Editing a nanobody against a DUF721 domain-containing protein

The starting design is a 120-residue nanobody directed at a DUF721 domain-containing protein from the Parcubacteria group. Every structure and binding outcome described here is computed, and none is measured.

Target sequence: MDGIGKYLKRFKTLSNPQKTVAEELNAVLKEKGIPEVKLSFRDGVVYLKTHSVIKSEILLNQENILLSLNSRLEKRDIRVTRIV

Starting nanobody: QVQLQESGGGLVQAGGSLRLSCAASGSISSFDRVGWYRQAPGKQRELVAHSWLGGITTYADSVKGRFTISRDNAKNTVYLQMNSLKPEDTAVYYCNARKIVSGTTAVDYWGQGTQVTVSS

Predicted starting complex, target first:
Amino acid sequence: MDGIGKYLKRFKTLSNPQKTVAEELNAVLKEKGIPEVKLSFRDGVVYLKTHSVIKSEILLNQENILLSLNSRLEKRDIRVTRIV
Amino acid sequence: QVQLQESGGGLVQAGGSLRLSCAASGSISSFDRVGWYRQAPGKQRELVAHSWLGGITTYADSVKGRFTISRDNAKNTVYLQMNSLKPEDTAVYYCNARKIVSGTTAVDYWGQGTQVTVSS
Repeated sequence: MDGIGKYLKRFKTLSNPQKTVAEELNAVLKEKGIPEVKLSFRDGVVYLKTHSVIKSEILLNQENILLSLNSRLEKRDIRVTRIV
Repeated sequence: QVQLQESGGGLVQAGGSLRLSCAASGSISSFDRVGWYRQAPGKQRELVAHSWLGGITTYADSVKGRFTISRDNAKNTVYLQMNSLKPEDTAVYYCNARKIVSGTTAVDYWGQGTQVTVSS
């Protein structure tokens, strides 16, 4: 499973990082009772597009959210370093 | 300091309804989030519902469609309307209010809890 499978996984990861990150972040947020958010993702950084109260709650819990998020993203070869 | 006082708990038959009230000693409109949590014997405290500043609400999946959180800012009271109650809803219900003081600091206030018991 080394050849074509690895290439397809790598290509898929590169072509859809914003959608994947948004889906996995919102799954983590749902577990914490936080409303779904819109976001953009660039250069390892999530840029939140949400109400200020929701943003504040996420940033308050950023370390725990990042740990859970990156655990979910490990199988997709995506890493998020910061949420803003 | 804000004090929170729950009321409205009690014994109810399955399929019944209850409304919980949480009276605050201060303005509830000043909190970033208010909500209800519950704890059954031998279990961890779990989220039931949040009402966020700005009117957004969130619910645990287990109560969606059956429970409704609401506010009366004039009375500084948070409500939880609980319909179609099940024995699994049996727990002590706690009111919570959260104020975010800075980007990394929040203050949480908790009520003492009110017992809800749903008999089959």

Numbering runs sequentially along each chain, without an antibody numbering scheme. The nanobody sits across helical and loop residues of the target. In CDR2, Trp52 lies against the target's Ile34, Pro35, Val53, Ile54 and Glu57, while Ile56 meets the target's Pro35, His51 and Ile54. The binder's His50 and Thr58 hydrogen bond to the backbone of target Gly33, and its Asp32 and Leu53 rest on target Val53.

The binder's Arg33 and Arg98 form salt bridges with target Glu57, and framework Asp61 forms one with target Lys30. In CDR3, Ile100 touches target Ser56 and Ala106 touches target Leu60. Each mutant is made from the best design so far, called the incumbent, and compared with it.

Threonine 58 to tryptophan is likely, relative to the starting design, to benefit binding. The threonine in CDR2 hydrogen bonds to the backbone of target Gly33 and touches Pro35. Tryptophan gives up that bond and spreads over the target's Gly33, Ile34 and Pro35. Elsewhere, binder His50 settles against target Gly33, and binder Leu53 leaves target Val53. A broad ring covering this loop seems to be worth more than the lost bond. This mutant becomes the incumbent.

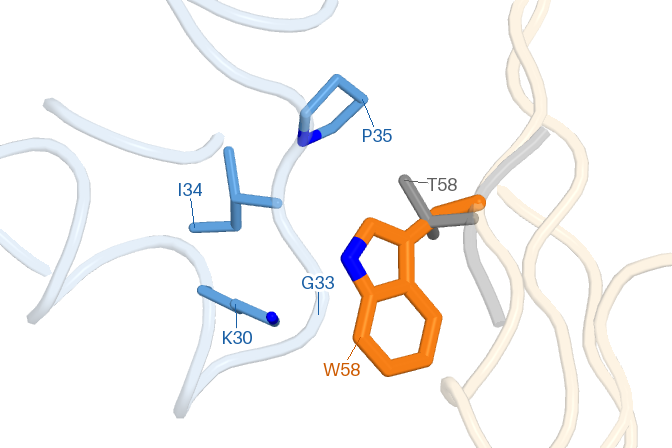
Threonine 58 to tryptophan beside target Lys30, Gly33, Ile34 and Pro35, with the old side chain gray, the new one orange and the target's residues blue. The close-ups each come from a single predicted structure, whose polar contacts are dashed; the discussion ignores those that don't recur across predictions.

Threonine 57 to isoleucine and arginine 98 to glycine come together, and predicted binding worsens sharply. Binder Thr57 only grazes target Pro35, whereas Arg98 in CDR3 makes a salt bridge with target Glu57. The mutant cannot be placed reliably on the target. Losing the charge pair is the more obvious suspect, but the two edits are not separated, and both are dropped.

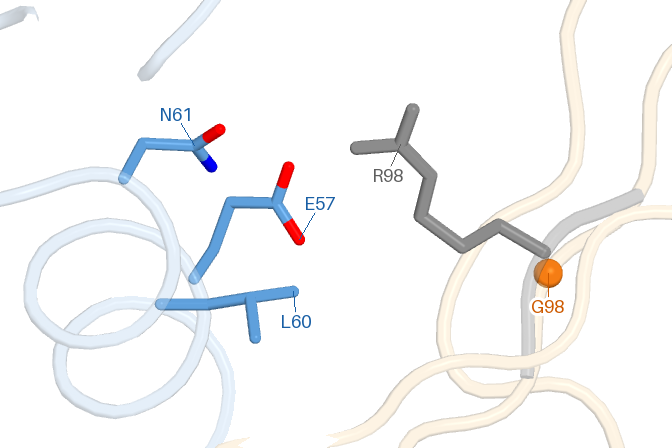
Arginine 98 to glycine, with target Glu57, Leu60 and Asn61.

The predicted change in binding for aspartate 32 to alanine with glycine 103 to isoleucine is an increase. In the incumbent, CDR1 position 32 only brushes target Val53, and alanine does the same. CDR3 position 103 goes from skimming the target's Leu59 and Leu60 to skimming Leu60 alone. Binder Leu53 regains target Val53 and binder Arg98 lies closer along target Glu57, while binder Trp58 and Ala106 lose target Ile34 and Leu60, respectively. These shifts do not clearly explain the gain, and neither edit can take the credit alone. Both are carried forward.

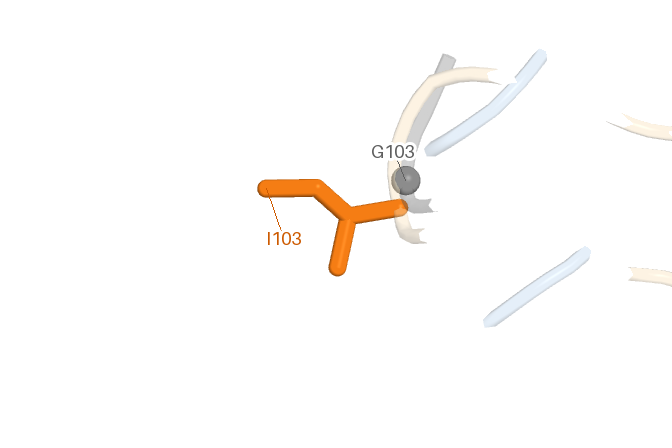
Glycine 103 to isoleucine, with no target residue near enough to be drawn.

Tryptophan 58 to tyrosine with threonine 105 to tyrosine amounts to a large predicted setback. Binder Trp58 rests on target Gly33. Tyr58 keeps that contact, reaches target Lys30 and hydrogen bonds to its backbone, while position 105 in CDR3 stays at the fringe of target Leu60. The contacts look no poorer, so they leave the loss unexplained. Either edit could be responsible, and the incumbent stays.

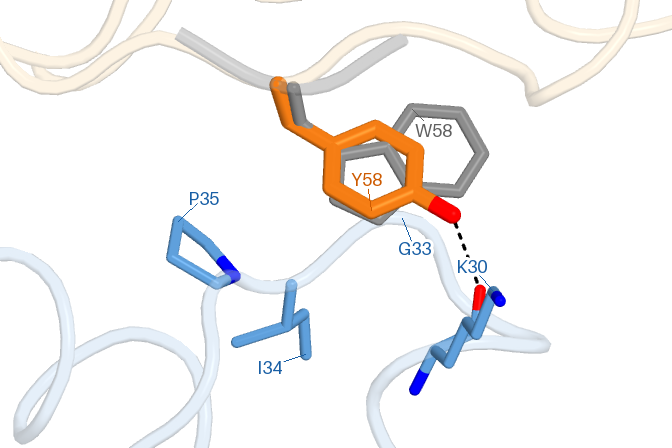
Tryptophan 58 to tyrosine, with target Lys30, Gly33, Ile34 and Pro35.

Arginine 33 to glutamate with isoleucine 56 to threonine is likely to be strongly detrimental to binding. Binder Arg33 by now only grazes target Glu57, and binder Ile56 nestles against the target's Pro35, His51 and Ile54. No dependable bound arrangement emerges for the mutant. One edit puts a negative charge near a target glutamate, and the other makes a hydrophobic contact residue smaller and more polar. Either could plausibly do harm, and neither is kept.

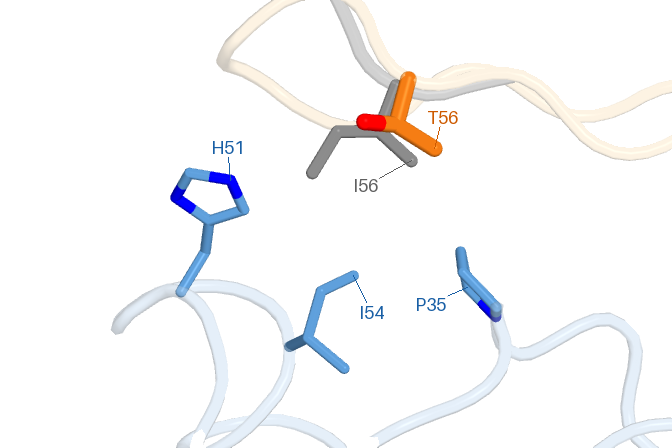
Isoleucine 56 to threonine, laid onto the incumbent's pose, with target Pro35, His51 and Ile54.

With tryptophan 58 to serine, predicted binding worsens greatly. Where the tryptophan lies against target Gly33, serine makes only glancing contact with Gly33 and Pro35. It does not recover the backbone hydrogen bond of the original threonine either. This single edit supports the inference that position 58 needs enough surface to cover the target's loop. Trp58 stays.

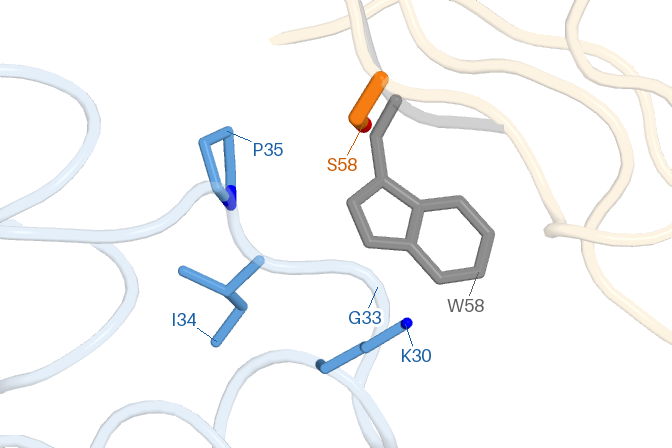
Tryptophan 58 to serine, with target Lys30, Gly33, Ile34 and Pro35.

For isoleucine 100 to valine, the computed change in binding is a decrease. The isoleucine in CDR3 reaches target Ser56, but valine, one carbon smaller, holds no consistent contact with the target. Reach appears to matter at this position, and the edit is discarded.

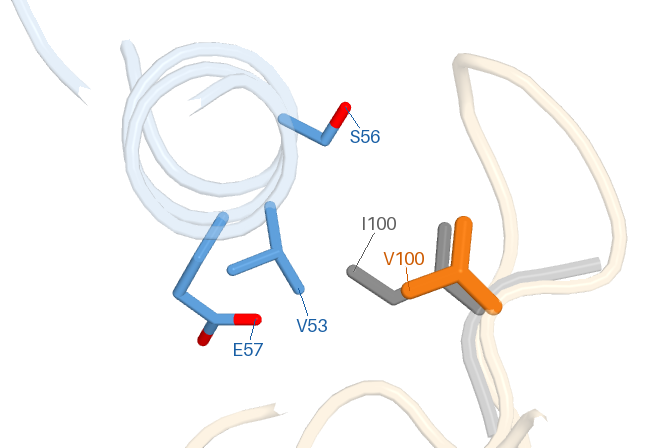
Isoleucine 100 to valine, with target Val53, Ser56 and Glu57.

In sum, isoleucine 56 to tryptophan with tryptophan 58 to leucine is a major predicted setback. Binder Trp56 keeps target Pro35 and His51 but loses Ile54. Binder Leu58 touches target Ile34 and Pro35 as well as Gly33, and binder Ile100 picks up target Leu60. Touching more residues evidently does not ensure a better fit. The large ring may suit position 56 poorly, or leucine may be a poor substitute at 58, but the pair cannot tell these apart. The incumbent stands.

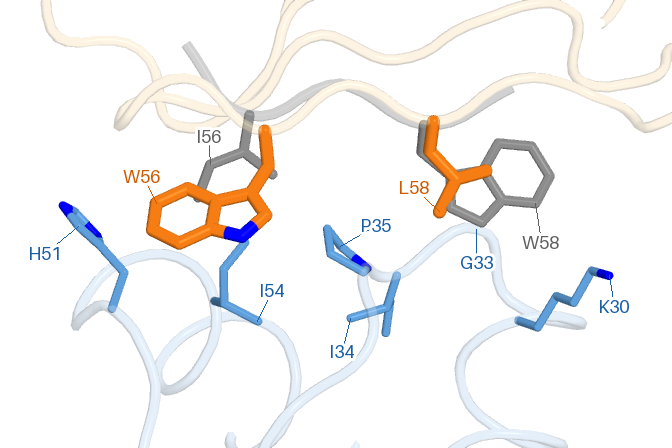
Tryptophan 58 to leucine and isoleucine 56 to tryptophan, with target Lys30, Gly33, Ile34, Pro35, His51 and Ile54.

Arginine 98 to tyrosine is expected to be highly detrimental to binding. The arginine lies along target Glu57 and forms a salt bridge with it. Tyrosine still lies against that glutamate and hydrogen bonds to it, but carries no charge. Since this edit comes alone, it suggests that a neutral hydrogen bond cannot replace the arginine's charge pairing. Arg98 is retained.

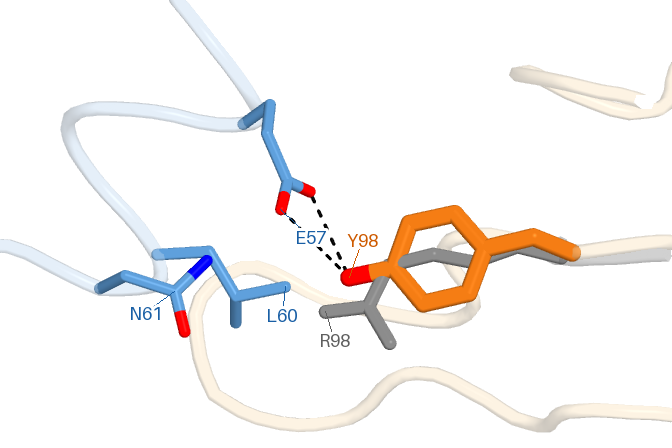
Arginine 98 to tyrosine, with target Glu57, Leu60 and Asn61.

When tryptophan 52 to histidine is combined with arginine 98 to lysine, predicted binding falls steeply. The incumbent's Trp52 spans the target's Ile34, Pro35, Val53, Ile54 and Glu57, and its Arg98 pairs with that same glutamate. The mutant has no trustworthy placement. Histidine is smaller and more polar than tryptophan, while lysine keeps the charge but lacks arginine's flat, branched tip. Either change might unseat the nanobody, and both are dropped.

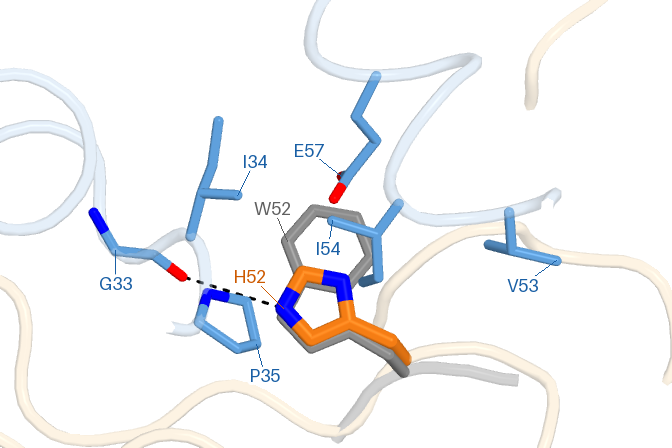
Tryptophan 52 to histidine, with target Gly33, Ile34, Pro35, Val53, Ile54 and Glu57.

The modelled change in binding for isoleucine 100 to histidine is an increase. Isoleucine meets only target Ser56. Histidine keeps that contact, extends to the target's Glu57 and Leu60, and hydrogen bonds to Glu57. A ring with polar nitrogens seems well matched to a helical surface that mixes polar and greasy side chains, and the loss with valine fits the same need for reach. This mutant becomes the incumbent.

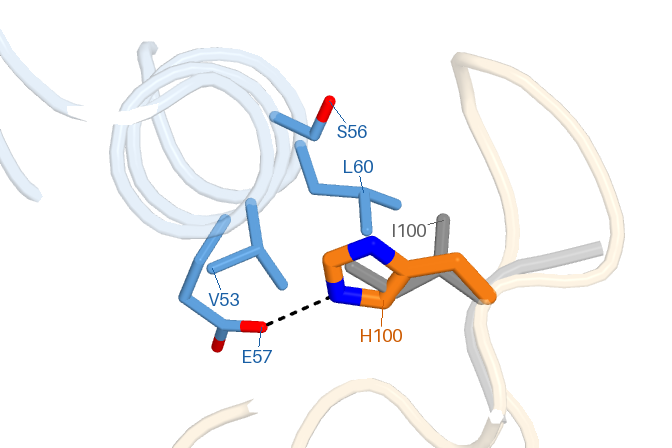
Isoleucine 100 to histidine, with target Val53, Ser56, Glu57 and Leu60.

Tryptophan 52 to phenylalanine with threonine 105 to serine comes out as a neutral change in predicted binding. Binder Phe52 keeps target Pro35, Ile54 and Glu57 but gives up Ile34 and Val53, and position 105 still only skims target Leu60. Binder Ile56 gains target Ile54, and binder Trp58 gains target Ile34 and Pro35. Meanwhile, the binder's Arg98 and His100 lie less closely against target Glu57, and His100 leaves target Leu60. Gains and losses appear to cancel, so the incumbent stays.

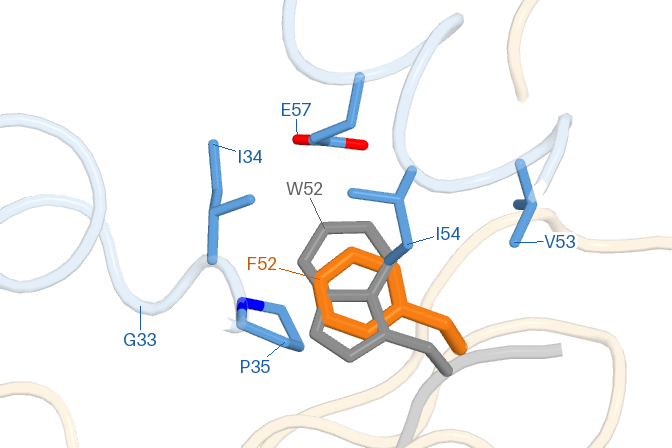
Tryptophan 52 to phenylalanine, with target Gly33, Ile34, Pro35, Val53, Ile54 and Glu57.

Threonine 105 to serine on its own is likely to be neutral for binding. Both side chains sit at the margin of target Leu60, so the methyl group that is removed probably does little at the interface. The edit is not carried forward.

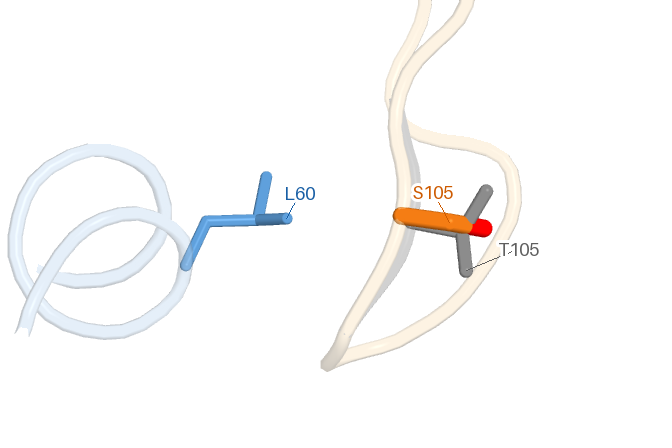
Threonine 105 to serine, with target Leu60.

With isoleucine 103 to serine and threonine 104 to leucine, predicted binding holds. Both CDR3 positions only brush target Leu60, before and after. One becomes more polar and the other more hydrophobic, yet neither engages the target further. The incumbent is unchanged.

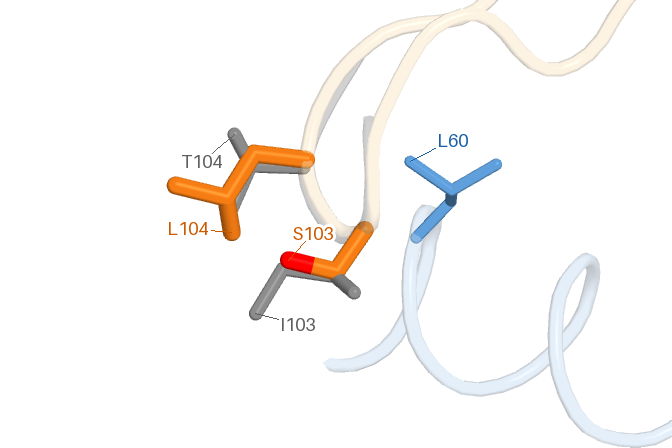
Isoleucine 103 to serine and threonine 104 to leucine, with target Leu60.

For threonine 104 to leucine alone, the expected change in binding is essentially none. Leucine could in principle make a hydrophobic contact with target Leu60, but it grazes that residue just as threonine does. The position seems too peripheral to profit from a greasier side chain, and Thr104 stays.

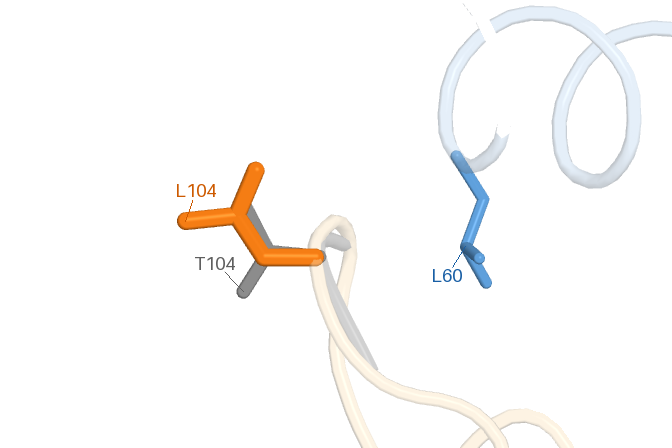
Threonine 104 to leucine, with target Leu60.

Histidine 50 to arginine is, on balance, a neutral change in the prediction. The histidine in CDR2 rests on target Gly33 and hydrogen bonds to its backbone. The longer arginine bonds to the backbone of both Lys32 and Gly33 on the target, but no longer lies against Gly33. Binder Trp52 gains a hydrogen bond to target Glu57 and loses target Ile34, while binder Trp58 trades target Lys30 for Ile34. Binder Ile56 gains target Ile54, and binder Leu53 loses target Val53. The added bonds seem to be offset by the reshuffling, and His50 is retained.

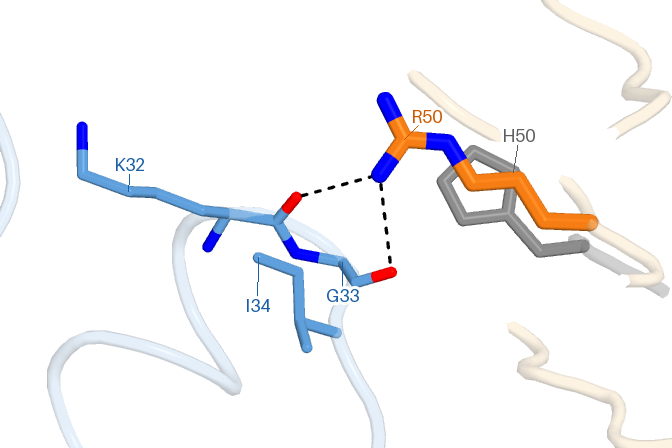
Histidine 50 to arginine, with target Lys32, Gly33 and Ile34.

Tryptophan 52 to phenylalanine by itself is likely to leave binding about level with the incumbent. The smaller ring again holds target Pro35, Ile54 and Glu57 and releases Ile34 and Val53. Binder Ile56 closes onto target Ile54, and binder Trp58 onto target Ile34 and Pro35. Binder Arg98 lies less snugly along target Glu57, and binder His100 loses target Leu60. A hydrophobic aromatic ring appears sufficient here, perhaps because its neighbors take up the slack. Trp52 stays.

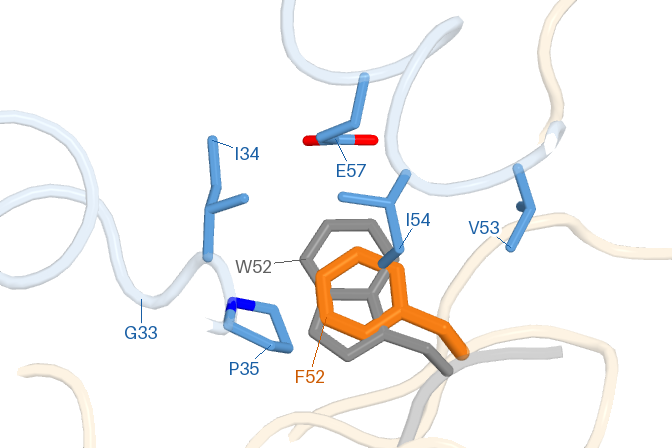
Tryptophan 52 to phenylalanine, with target Gly33, Ile34, Pro35, Val53, Ile54 and Glu57.

Under isoleucine 103 to serine alone, computed binding holds. Either residue makes only faint contact with target Leu60. The earlier gain from editing binder positions 32 and 103 therefore probably does not depend on isoleucine's bulk, though it could still come from removing the aspartate, replacing the flexible glycine, or both. Ile103 is kept.

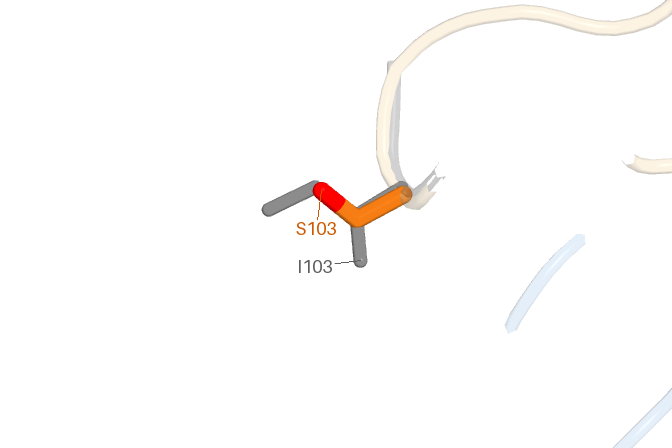
Isoleucine 103 to serine, with no target residue near enough to be drawn.

The predicted change in binding for histidine 50 to arginine with threonine 105 to serine is negligible. Binder Arg50 again bonds to the backbone of target Lys32 and Gly33, and the surrounding contacts shift as they do with that edit alone. Binder Ser105 stays at the edge of target Leu60. Two individually neutral edits remain neutral together, and the incumbent stands.

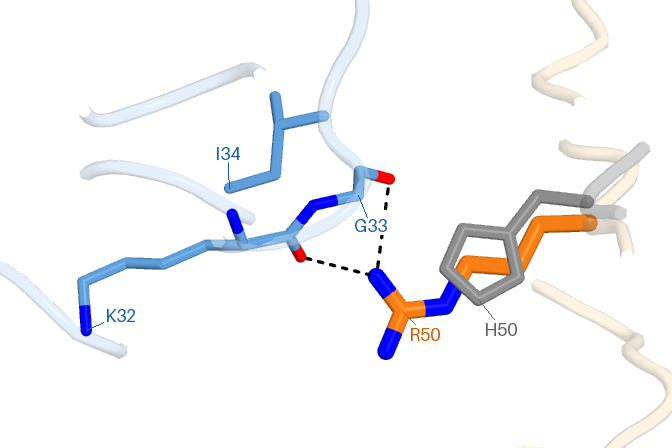
Histidine 50 to arginine, with target Lys32, Gly33 and Ile34.

The best design overall carries aspartate 32 to alanine, threonine 58 to tryptophan, isoleucine 100 to histidine and glycine 103 to isoleucine. It is predicted to bind far better than the starting design, and its interface is modelled with confidence.

Final nanobody: QVQLQESGGGLVQAGGSLRLSCAASGSISSFARVGWYRQAPGKQRELVAHSWLGGITWYADSVKGRFTISRDNAKNTVYLQMNSLKPEDTAVYYCNARKHVSITTAVDYWGQGTQVTVSS

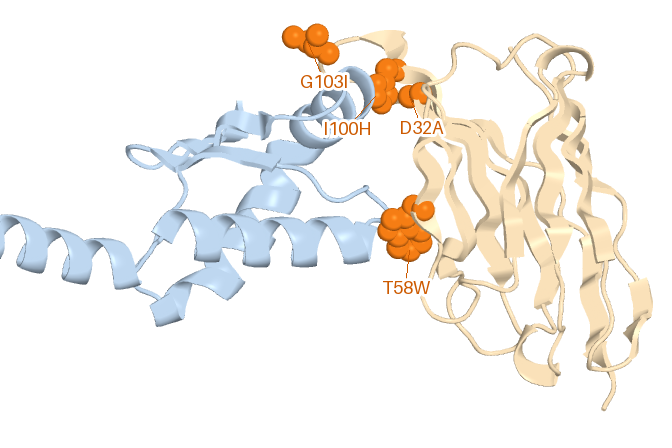
The whole final complex, with the target pale blue, the binder pale orange and the side chains that differ from the start as orange spheres.

The predictions favor a binder that covers the target's Gly33 to Pro35 loop and the nearby Val53 and Ile54 with CDR2. They favor a large ring at binder position 58, where tryptophan does best of the residues tried, and a hydrophobic aromatic at 52, either tryptophan or phenylalanine. Histidine or arginine at 50 can hydrogen bond to the loop's backbone. Ile56 against target Pro35 and His51 looks worth keeping, although it is only ever changed alongside another edit. Binder Leu53 on target Val53 and the salt bridge from binder Asp61 to target Lys30 complete this side of the interface.

At target Glu57, the predictions favor arginine at binder position 98 for the salt bridge, and histidine at 100 to add a hydrogen bond while reaching target Ser56 and Leu60. They disfavor removing the charge at 98, shortening the side chain at 100, or putting a small polar residue at 58. Binder positions 103 to 105 tolerate the single edits tried on the later incumbent but gain nothing from them, so the modelled interface rests chiefly on covering the target's loop and pairing with its Glu57.